The target is a DUF2170 family protein from Halomonas. Its site spans strands, loops and a helix, with an acidic stretch beside a hydrophobic patch.

Target sequence: MTSITSIKNDIAEHVMWNLDLQHDCIRITNDDEIDVYLAHHGHQIIIESLLFESDAVIDSASLNDHILRTHQLLPLSSVGIKNIGGVDYYIAFGALSSTSSSQDIIHEIDVLMSNIPKFVSAYSDHIRVGEPA

The binder is an antibody Fv, starting from: VH: EVQLQESGPSLVKPSQTLSLTCSVTGDTGNYLAGSWIRKFPGNKLEYMGYIKGFISPYYHPSLKSRISITRDTSKNQYYLQLNSVTTEDTATYYCARRLGKYWGQGTSVTVSS VL: DIVLTQSPATLSVTPGDSVSLSCRASQSVSNYLHWYQQKSHESPRLLIKYATRSISGIPSRFSGSGSGTDFTLSINSVETEDFGMYFCQQRYEDPFTFGGGTKLEIK

Here is the predicted structure of the unmutated complex.
């Protein structure tokens, strides 16, 4: 049975990331301070990271259409919206089978981390830069 | 190699706005993440806030009403604006990136009549 | 806010001595505790990240230990270039906070 603790232990010796086991996820942080959160639920491992708040988007209908047409162009990661603590965020995420190898999990995280700046850049024309939350 | 350079005035009058620029070389501007830290007389450091990608900037709660951190990715710069300064804002101001692996040289700002 | 208490405030030593600097957090910061050195008229320099991890270009005489609330920076055989201020910082939760610093000075 794969648990979140066993996933942390399996990948820890193979990565340069900081791993912090929280109650129901692993917080994974690289040297650029990009945070990825890994959770395990039933048959699925989800990794996810924040892109920007929904409130910062100039025209959500226009952005959402653009995302739906374009997010598949980056490998292994998808874009969605998630409510976290009462705030809607656009997030990038990847999904794996709970039976995935630690090598596959590491690769998915690595790709997600590399995709975060690319997604932000790709959608930045839709964002009100510098405005308060 | 990443390099940071602070620029801005060395003297600001009370009640005015302090505006500083951090110029970054050797790194991409599209995911420009960075922070502002200040050092008071007496060797006390304060983490003022950060900007990370296009997520709303985070500000220290004591500064939230008068601070703004913004960025211009085309110039590879990010900025600090501190409104309504008092003599208690006299400090050396630093920009820093990547957990403080990179620091600017610091700019000394005095708030005085 | 998470308060970091550094001790001692001042540490007077002779070059060649080995020293330990303490940082205590008011609540757990896991391993999100970082150490910086700042010499007079210089910018801070990252010495240790995530409590124990070395930084490329930092002499191996610097090492870190601890997790949770109690952290130590150790300097094995202090050299004359090591005198200055040492700060710990937590980046576990906002607002990120620094300790008050330890001054390492020549005896």
């Amino acid at each position: 049975m794969t648990s979140i603790t066993s996933i942390k232990n399996d990948i820890a010796e193979h990565v340069m990331w900081n791993l912090d086991l929280q109650h129901d996820c692993i917080r994974i942080t690289n040297d650029d301070e990009i945070d990825v959160y890994l959770a395990h639920h039933g048959h699925q491992i989800i990794i996810e990271s924040l892109l920007f708040e929904s409130d910062a988007v100039i025209d959500s209908a226009s952005l959402n259409d653009h995302i739906l047409r374009t997010h598949q162009l980056l490998p292994l990661s998808s874009v969605g919206i998630k409510n976290i603590g009462g705030v809607d965020y656009y997030i990038a995420f990847g999904a794996l089978s709970s039976t995935s190898s630690s090598q596959d999990i590491i690769h998915e995280i690595d790709v997600l981390m590399s995709n975060i700046p690319k997604f932000v850049s790709a959608y930045s024309d839709h964002i009100r830069v510098g405005e308060p939350a | 190699e990443v390099q940071l350079q602070e620029s801005g005035p060395s003297l600001v009058k009370p009640s005015q706005t302090l505006s500083l620029t951090c110029s970054v070389t050797g790194d991409t501007g599209n995911y420009l993440a960075g922070s502002w830290i200040r050092k008071f007389p007496g060797n006390k450091l304060e983490y003022m806030g950060y900007i990370k990608g296009f997520i709303s900037p985070y500000y220290h709660p004591s500064l939230k009403s008068r601070i703004s951190i913004t960025r211009d990715t085309s110039k590879n710069q990010y900025y600090l604006q501190l409104n309504s300064v008092t003599t208690e804002d006299t400090a050396t101001y630093y920009c820093a990136r990547r957990l403080g692996k990179y620091w600017g040289q610091g700019t000394s700002v005095t708030v005085s009549s | 806010d998470i308060v970091l208490t550094q001790s001692p405030a001042t540490l007077s030593v002779t070059p060649g001595d080995s020293v330990s600097l303490s940082c205590r957090a008011s609540q757990s910061v896991s391993n999100y505790l970082h150490w910086y050195q700042q010499k007079s008229h210089e910018s801070p320099r990252l010495l240790i990240k995530y409590a124990t991890r070395s930084i490329s270009g930092i002499p191996s005489r610097f090492s870190g230990s601890g997790s949770g609330t109690d952290f130590t920076l150790s300097i094995n055989s202090v050299e004359t270039e090591d005198f200055g201020m040492y700060f710990c910082q937590q980046r576990y939760e906002d607002p990120f906070t620094f300790g008050g610093g330890t001054k390492l000075e020549i005896k």

Binder residues carry H: for the heavy chain or L: for the light, numbered sequentially along each; target residues have no prefix. All structures and statements about binding come from computed predictions, not measurements.

Initially, the CDR-H2 loop lies against the hydrophobic patch, including Leu50, Val120 and Ile127. Basic residues from both chains meet Asp31, Asp32, Glu33 and Asp35, while light-chain loops cover Asn18, Asp20 and Arg27. Each variant is made from, and compared with, the best design so far.

We begin with isoleucine in place of H:Phe54 and lysine in place of L:Arg91. Expected binding is about the same. Isoleucine keeps the ring's contacts with Val120, Ile127 and Val129 but misses Ser124, and neighbouring H:Ile55 leaves Leu50. Lysine preserves the salt bridge to Glu33. The starting design stays.

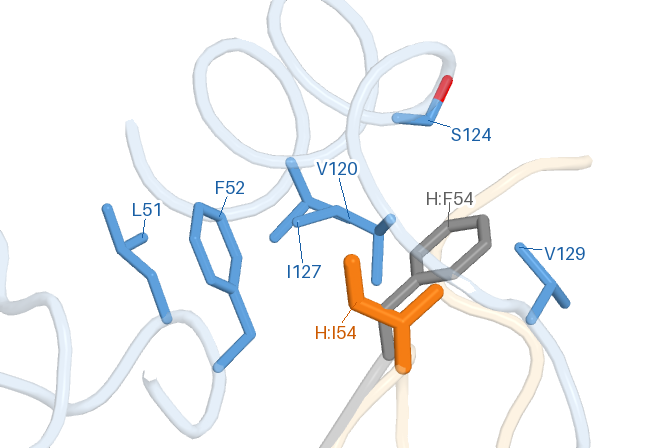
Isoleucine in place of H:Phe54 near Val120, Ser124 and Ile127, with the old side chain gray, the new one orange and target residues blue. The close-ups each come from a single predicted structure, whose polar contacts are dashed; a bond that most other predictions lack is treated as absent in the text.

The next variant has threonine in place of H:Ser56, tyrosine in place of H:Arg98 and valine in place of L:Tyr32. It is expected to be a weaker binder. Threonine still hydrogen-bonds to Glu53, but its backbone no longer does. Tyrosine gives up the Asp32 salt bridge, though its backbone bonds to Glu33. The short valine loses hydrogen bonds to Asn18 and Thr29. Any of these losses could contribute.

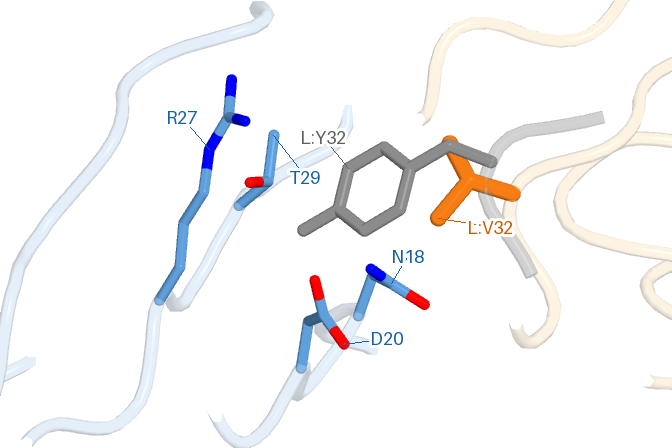
Valine in place of L:Tyr32, with Asn18, Asp20, Arg27 and Thr29.

Now take lysine in place of H:Arg98, valine in place of H:Leu99 and methionine in place of L:Tyr32. Predicted binding holds level, and nothing is kept. Lysine retains the Asp32 salt bridge, and both CDR-H3 positions make backbone hydrogen bonds to Glu33. These may offset methionine's loss of the tyrosine's hydrogen bonds, or the tyrosine may be dispensable.

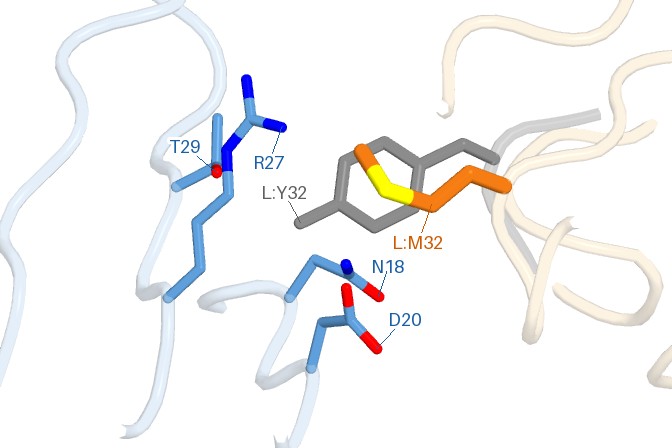
Methionine in place of L:Tyr32, with Asn18, Asp20, Arg27 and Thr29.

With leucine in place of H:Phe54 alone, the variant is expected to be a stronger binder. Leucine holds Val120, Ser124 and Ile127, and exchanges Val129 for Phe52. Its branched, flexible side chain probably fits between helix and strand better than a flat ring. This becomes the best design so far.

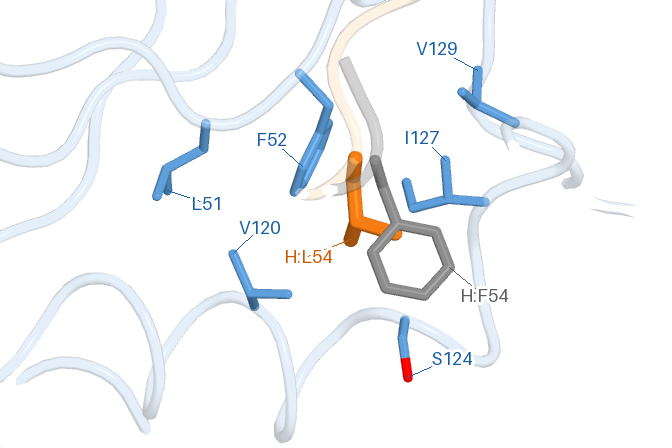
Leucine in place of H:Phe54, among Phe52, Val120, Ser124, Ile127 and Val129.

Glycine in place of H:Leu32, together with tyrosine in place of H:Leu54, gives what is expected to be a weaker binder. Tyrosine loses Phe52, while elsewhere the H:Lys52 salt bridge to Asp35 and the H:Leu99 backbone bond to Glu33 disappear. Neither residue at H:32 steadily contacts the target, but glycine could loosen CDR-H1, so the tyrosine cannot be singled out.

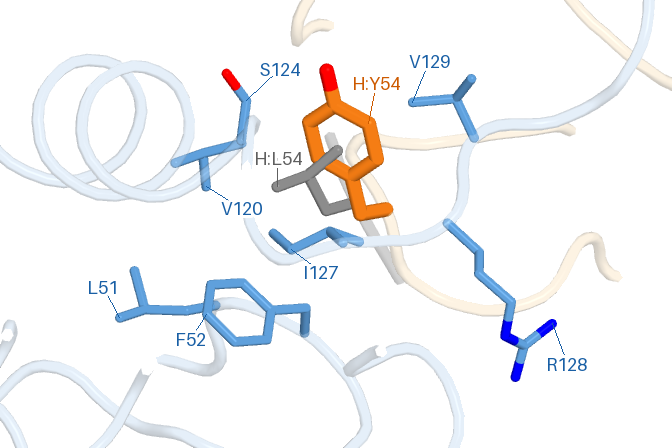
Tyrosine in place of H:Leu54, beside Phe52, Val120, Ser124 and Ile127.

Consider aspartate in place of H:Asn30, valine in place of H:Leu54 and valine in place of H:Ile55. Little change in binding is expected. The antibody shifts, the valines only graze the hydrophobic patch, and both the Ser121 hydrogen bond and the Asp35 salt bridge go. L:Tyr92 gains a backbone bond to Arg27, but the contacts do not really explain why so much loss is tolerated. The variant is set aside.

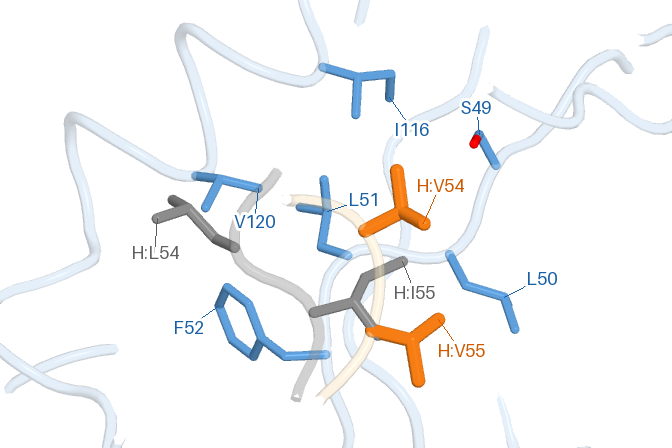
Valines in place of H:Leu54 and H:Ile55 near Leu51, Phe52 and Val120, with the old binder superimposed on the new pose.

Glutamine in place of L:Arg53 leaves expected binding much as it was. Arginine hydrogen-bonds to the backbone of Met16 and Trp17, whereas glutamine merely brushes Asn18. Those bonds apparently add little, perhaps because water can replace them. Arginine stays.

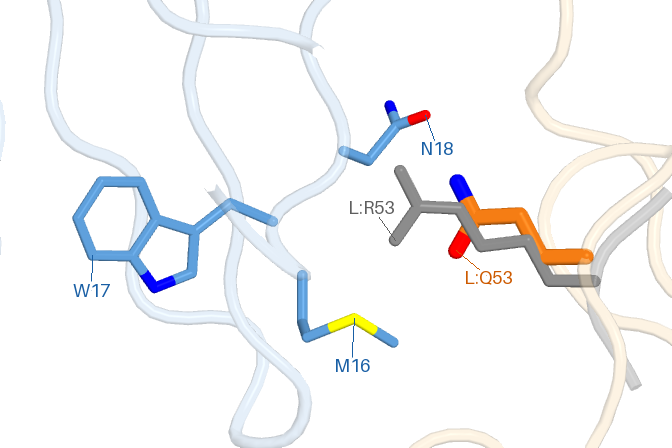
Glutamine in place of L:Arg53, with Met16, Trp17 and Asn18.

Next come leucine in place of H:Ile55 and lysine in place of H:Arg98. A stronger binder is expected. Isoleucine reaches only Leu50; leucine, branching farther from the backbone, also lies against Leu51, Phe52 and Tyr89. Lysine maintains the Asp32 salt bridge. The wider hydrophobic contact is the likelier cause, although it is not tested alone. Both mutations are carried forward.

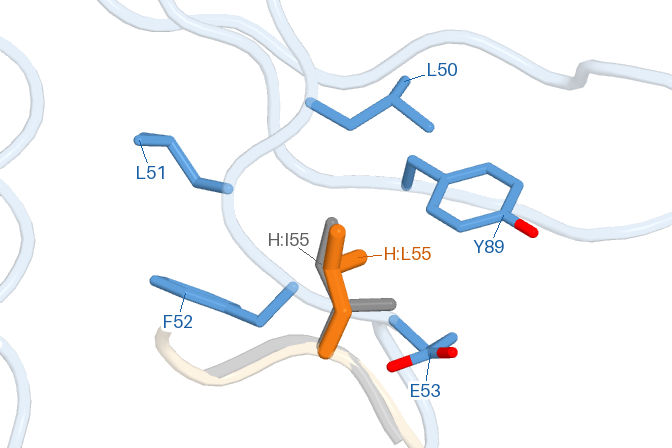
Leucine in place of H:Ile55, with Leu50, Leu51, Phe52 and Tyr89.

Another variant combines glutamine in place of H:Leu55, isoleucine in place of H:Ser56 and glutamine in place of L:Arg53. We expect a weaker binder. The polar glutamine at H:55 makes only slight contact with the patch. Isoleucine touches Glu53 and Val129 but loses serine's hydrogen bonds to the carboxylate. Since the light-chain mutation made little difference alone, the CDR-H2 pair is probably responsible.

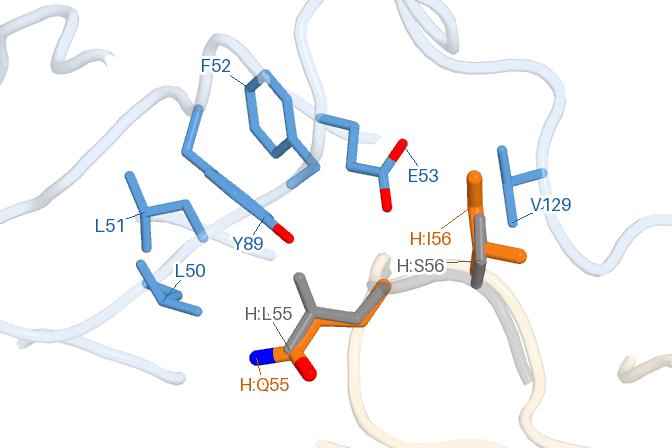
Glutamine in place of H:Leu55 and isoleucine in place of H:Ser56, near Leu50, Glu53 and Val129.

Put tyrosine in place of H:Leu54, phenylalanine in place of H:Leu55 and leucine in place of L:Tyr32, and the variant is expected to be a much weaker binder. Tyrosine again misses Phe52, and the light-chain leucine loses Asn18 and Arg27. Phenylalanine keeps the same partners as H:Leu55. Adjacent rings may crowd the patch, but the contacts alone do not account for the size of the drop.

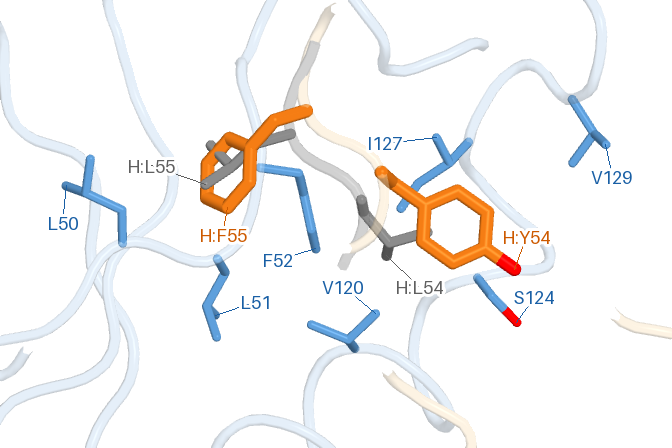
Tyrosine in place of H:Leu54 and phenylalanine in place of H:Leu55, near Leu50, Phe52, Val120 and Ile127.

With aspartate in place of H:Asn30, methionine in place of H:Lys52 and proline in place of H:Leu55, a far weaker binder is expected. Aspartate and proline make no lasting target contact. Methionine rests against Ile34 but loses both the Asp35 salt bridge and the hydrogen bond to the Glu33 backbone. The antibody shifts, and H:Tyr31 leaves Ile34, Ile116 and Val120. Losing charged and hydrophobic anchors together plausibly explains the result.

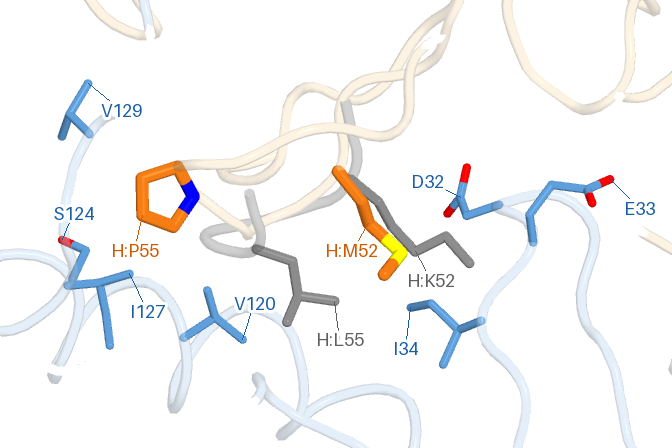
Methionine in place of H:Lys52 and proline in place of H:Leu55, with Glu33, Ile34 and Val120, and the old binder superimposed on the new pose.

Now combine tyrosine in place of H:Leu54, leucine in place of L:Tyr32 and arginine in place of L:Tyr92. Expected binding is roughly unchanged, so none is retained. The first two mutations lose the same contacts as before, but arginine forms a salt bridge to Asp20, and the H:Lys98 backbone bonds to Glu33. Either these gains compensate, or phenylalanine at H:55 caused much of the earlier drop. Tyrosine at H:54 is evidently tolerable in some settings.

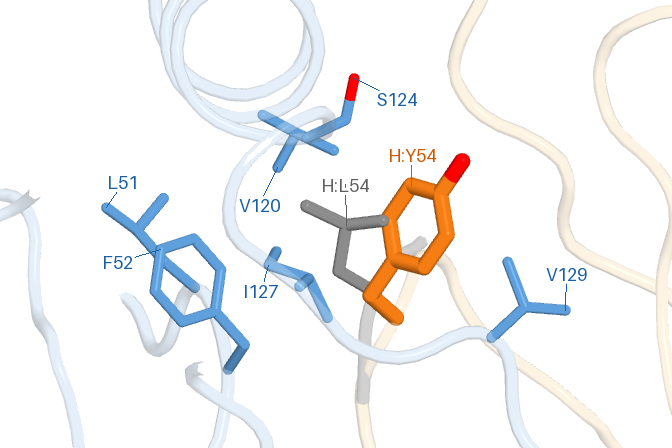
Tyrosine in place of H:Leu54, with Phe52, Val120, Ile127 and Val129.

Threonine in place of H:Asn30 makes no clear difference to predicted binding. The hydrogen bond to Ser121 gives way to glancing contact with Pro117 and Ser121, suggesting that this bond contributes little. Asparagine remains.

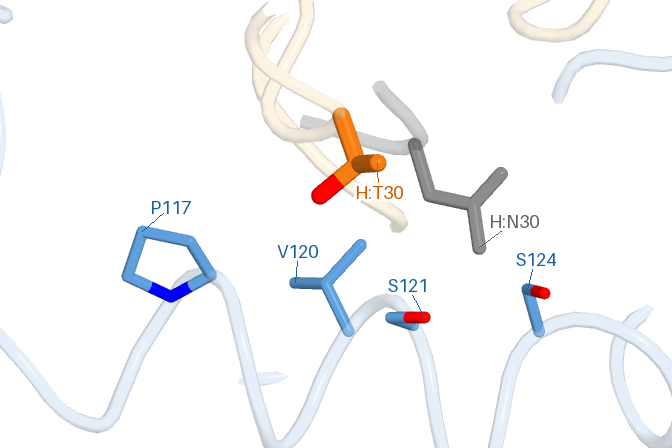
Threonine in place of H:Asn30, beside Pro117 and Ser121.

Serine in place of H:Leu54, tryptophan in place of H:Leu55 and tyrosine in place of L:Arg53 yield what is expected to be a much weaker binder. Serine leaves the hydrophobic patch, the bulky tryptophan retains only Leu50, and tyrosine trades hydrogen bonds for contact with Met16. The antibody moves, breaking the bonds from H:Lys52 to the Glu33 backbone and from the H:Ser56 backbone to Glu53. New CDR-H3 contacts with Asp31 and Asp32 apparently cannot compensate.

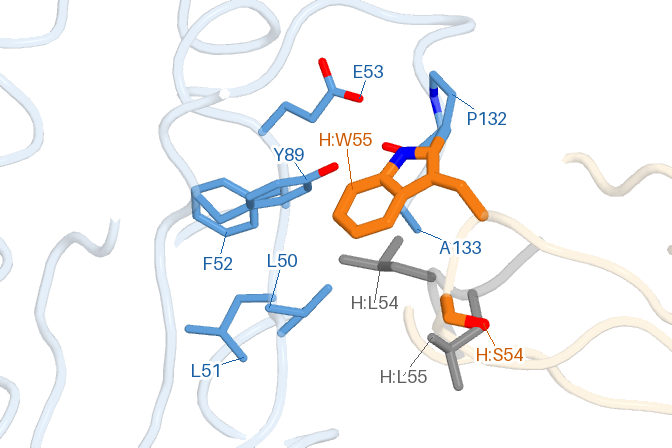
Serine in place of H:Leu54 and tryptophan in place of H:Leu55 near Leu50, Phe52 and Ala133, with the old binder superimposed on the new pose.

Take leucine in place of H:Gly53, arginine in place of L:Tyr32 and serine in place of L:Arg91. This variant is expected to be a stronger binder. Where glycine had no steady contact, leucine meets Ile116 and Val120. Arginine forms a salt bridge to Asp20 and a hydrogen bond to Thr29, despite lying near the like-charged Arg27. Serine surrenders the Glu33 salt bridge, but H:Ala33 and the H:Lys98 backbone now engage that residue. H:Leu32 gains Asp32, and H:Asn30 leaves Ser121. No mutation can be credited alone, and all three are kept.

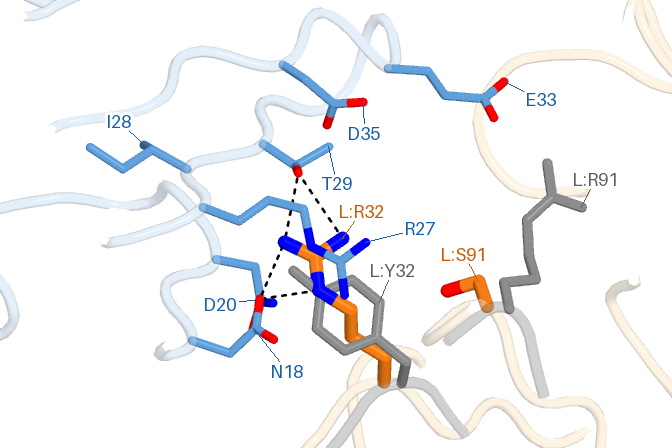
Arginine in place of L:Tyr32 and serine in place of L:Arg91, with Asp20, Arg27, Thr29 and Glu33.

That variant is the best overall, with a confidently modelled interface, and is expected to be a far stronger binder than the start. It carries H:Leu53, H:Leu54, H:Leu55, H:Lys98, L:Arg32 and L:Ser91.

Final sequence: VH: EVQLQESGPSLVKPSQTLSLTCSVTGDTGNYLAGSWIRKFPGNKLEYMGYIKLLLSPYYHPSLKSRISITRDTSKNQYYLQLNSVTTEDTATYYCARKLGKYWGQGTSVTVSS VL: DIVLTQSPATLSVTPGDSVSLSCRASQSVSNRLHWYQQKSHESPRLLIKYATRSISGIPSRFSGSGSGTDFTLSINSVETEDFGMYFCQQSYEDPFTFGGGTKLEIK

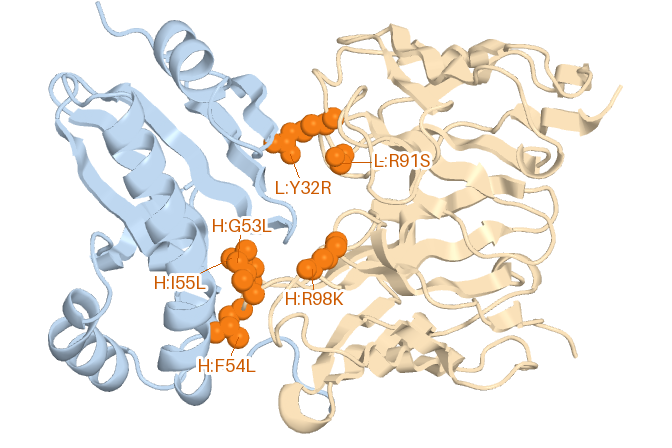
The final complex, with the target pale blue, the binder pale orange and side chains that differ from the start as orange spheres.

For this target, the predictions favor medium-sized aliphatic side chains across CDR-H2: leucine at H:53 against Ile116 and Val120, at H:54 between Phe52 and the helix, and at H:55 over Leu50, Leu51, Phe52 and Tyr89. Only the gain at H:54 is isolated by a single mutation.

Around that core, the favored design offers positive charge to the target's carboxylates: H:Lys52 to Asp35, H:Lys98 to Asp32, L:Arg32 to Asp20 and the unmutated L:Lys49 to Asp31. The small H:Ser56 hydrogen-bonds to Glu53. H:30 and L:53 appear more forgiving, and the L:91 salt bridge can be spared in this combination.

The predictions argue against aromatic, polar or proline residues at H:55, serine at H:54, branched replacements for H:Ser56, and removing the charge at H:52 or H:98. Each of these warnings rests on variants with several mutations, so the individual costs remain uncertain.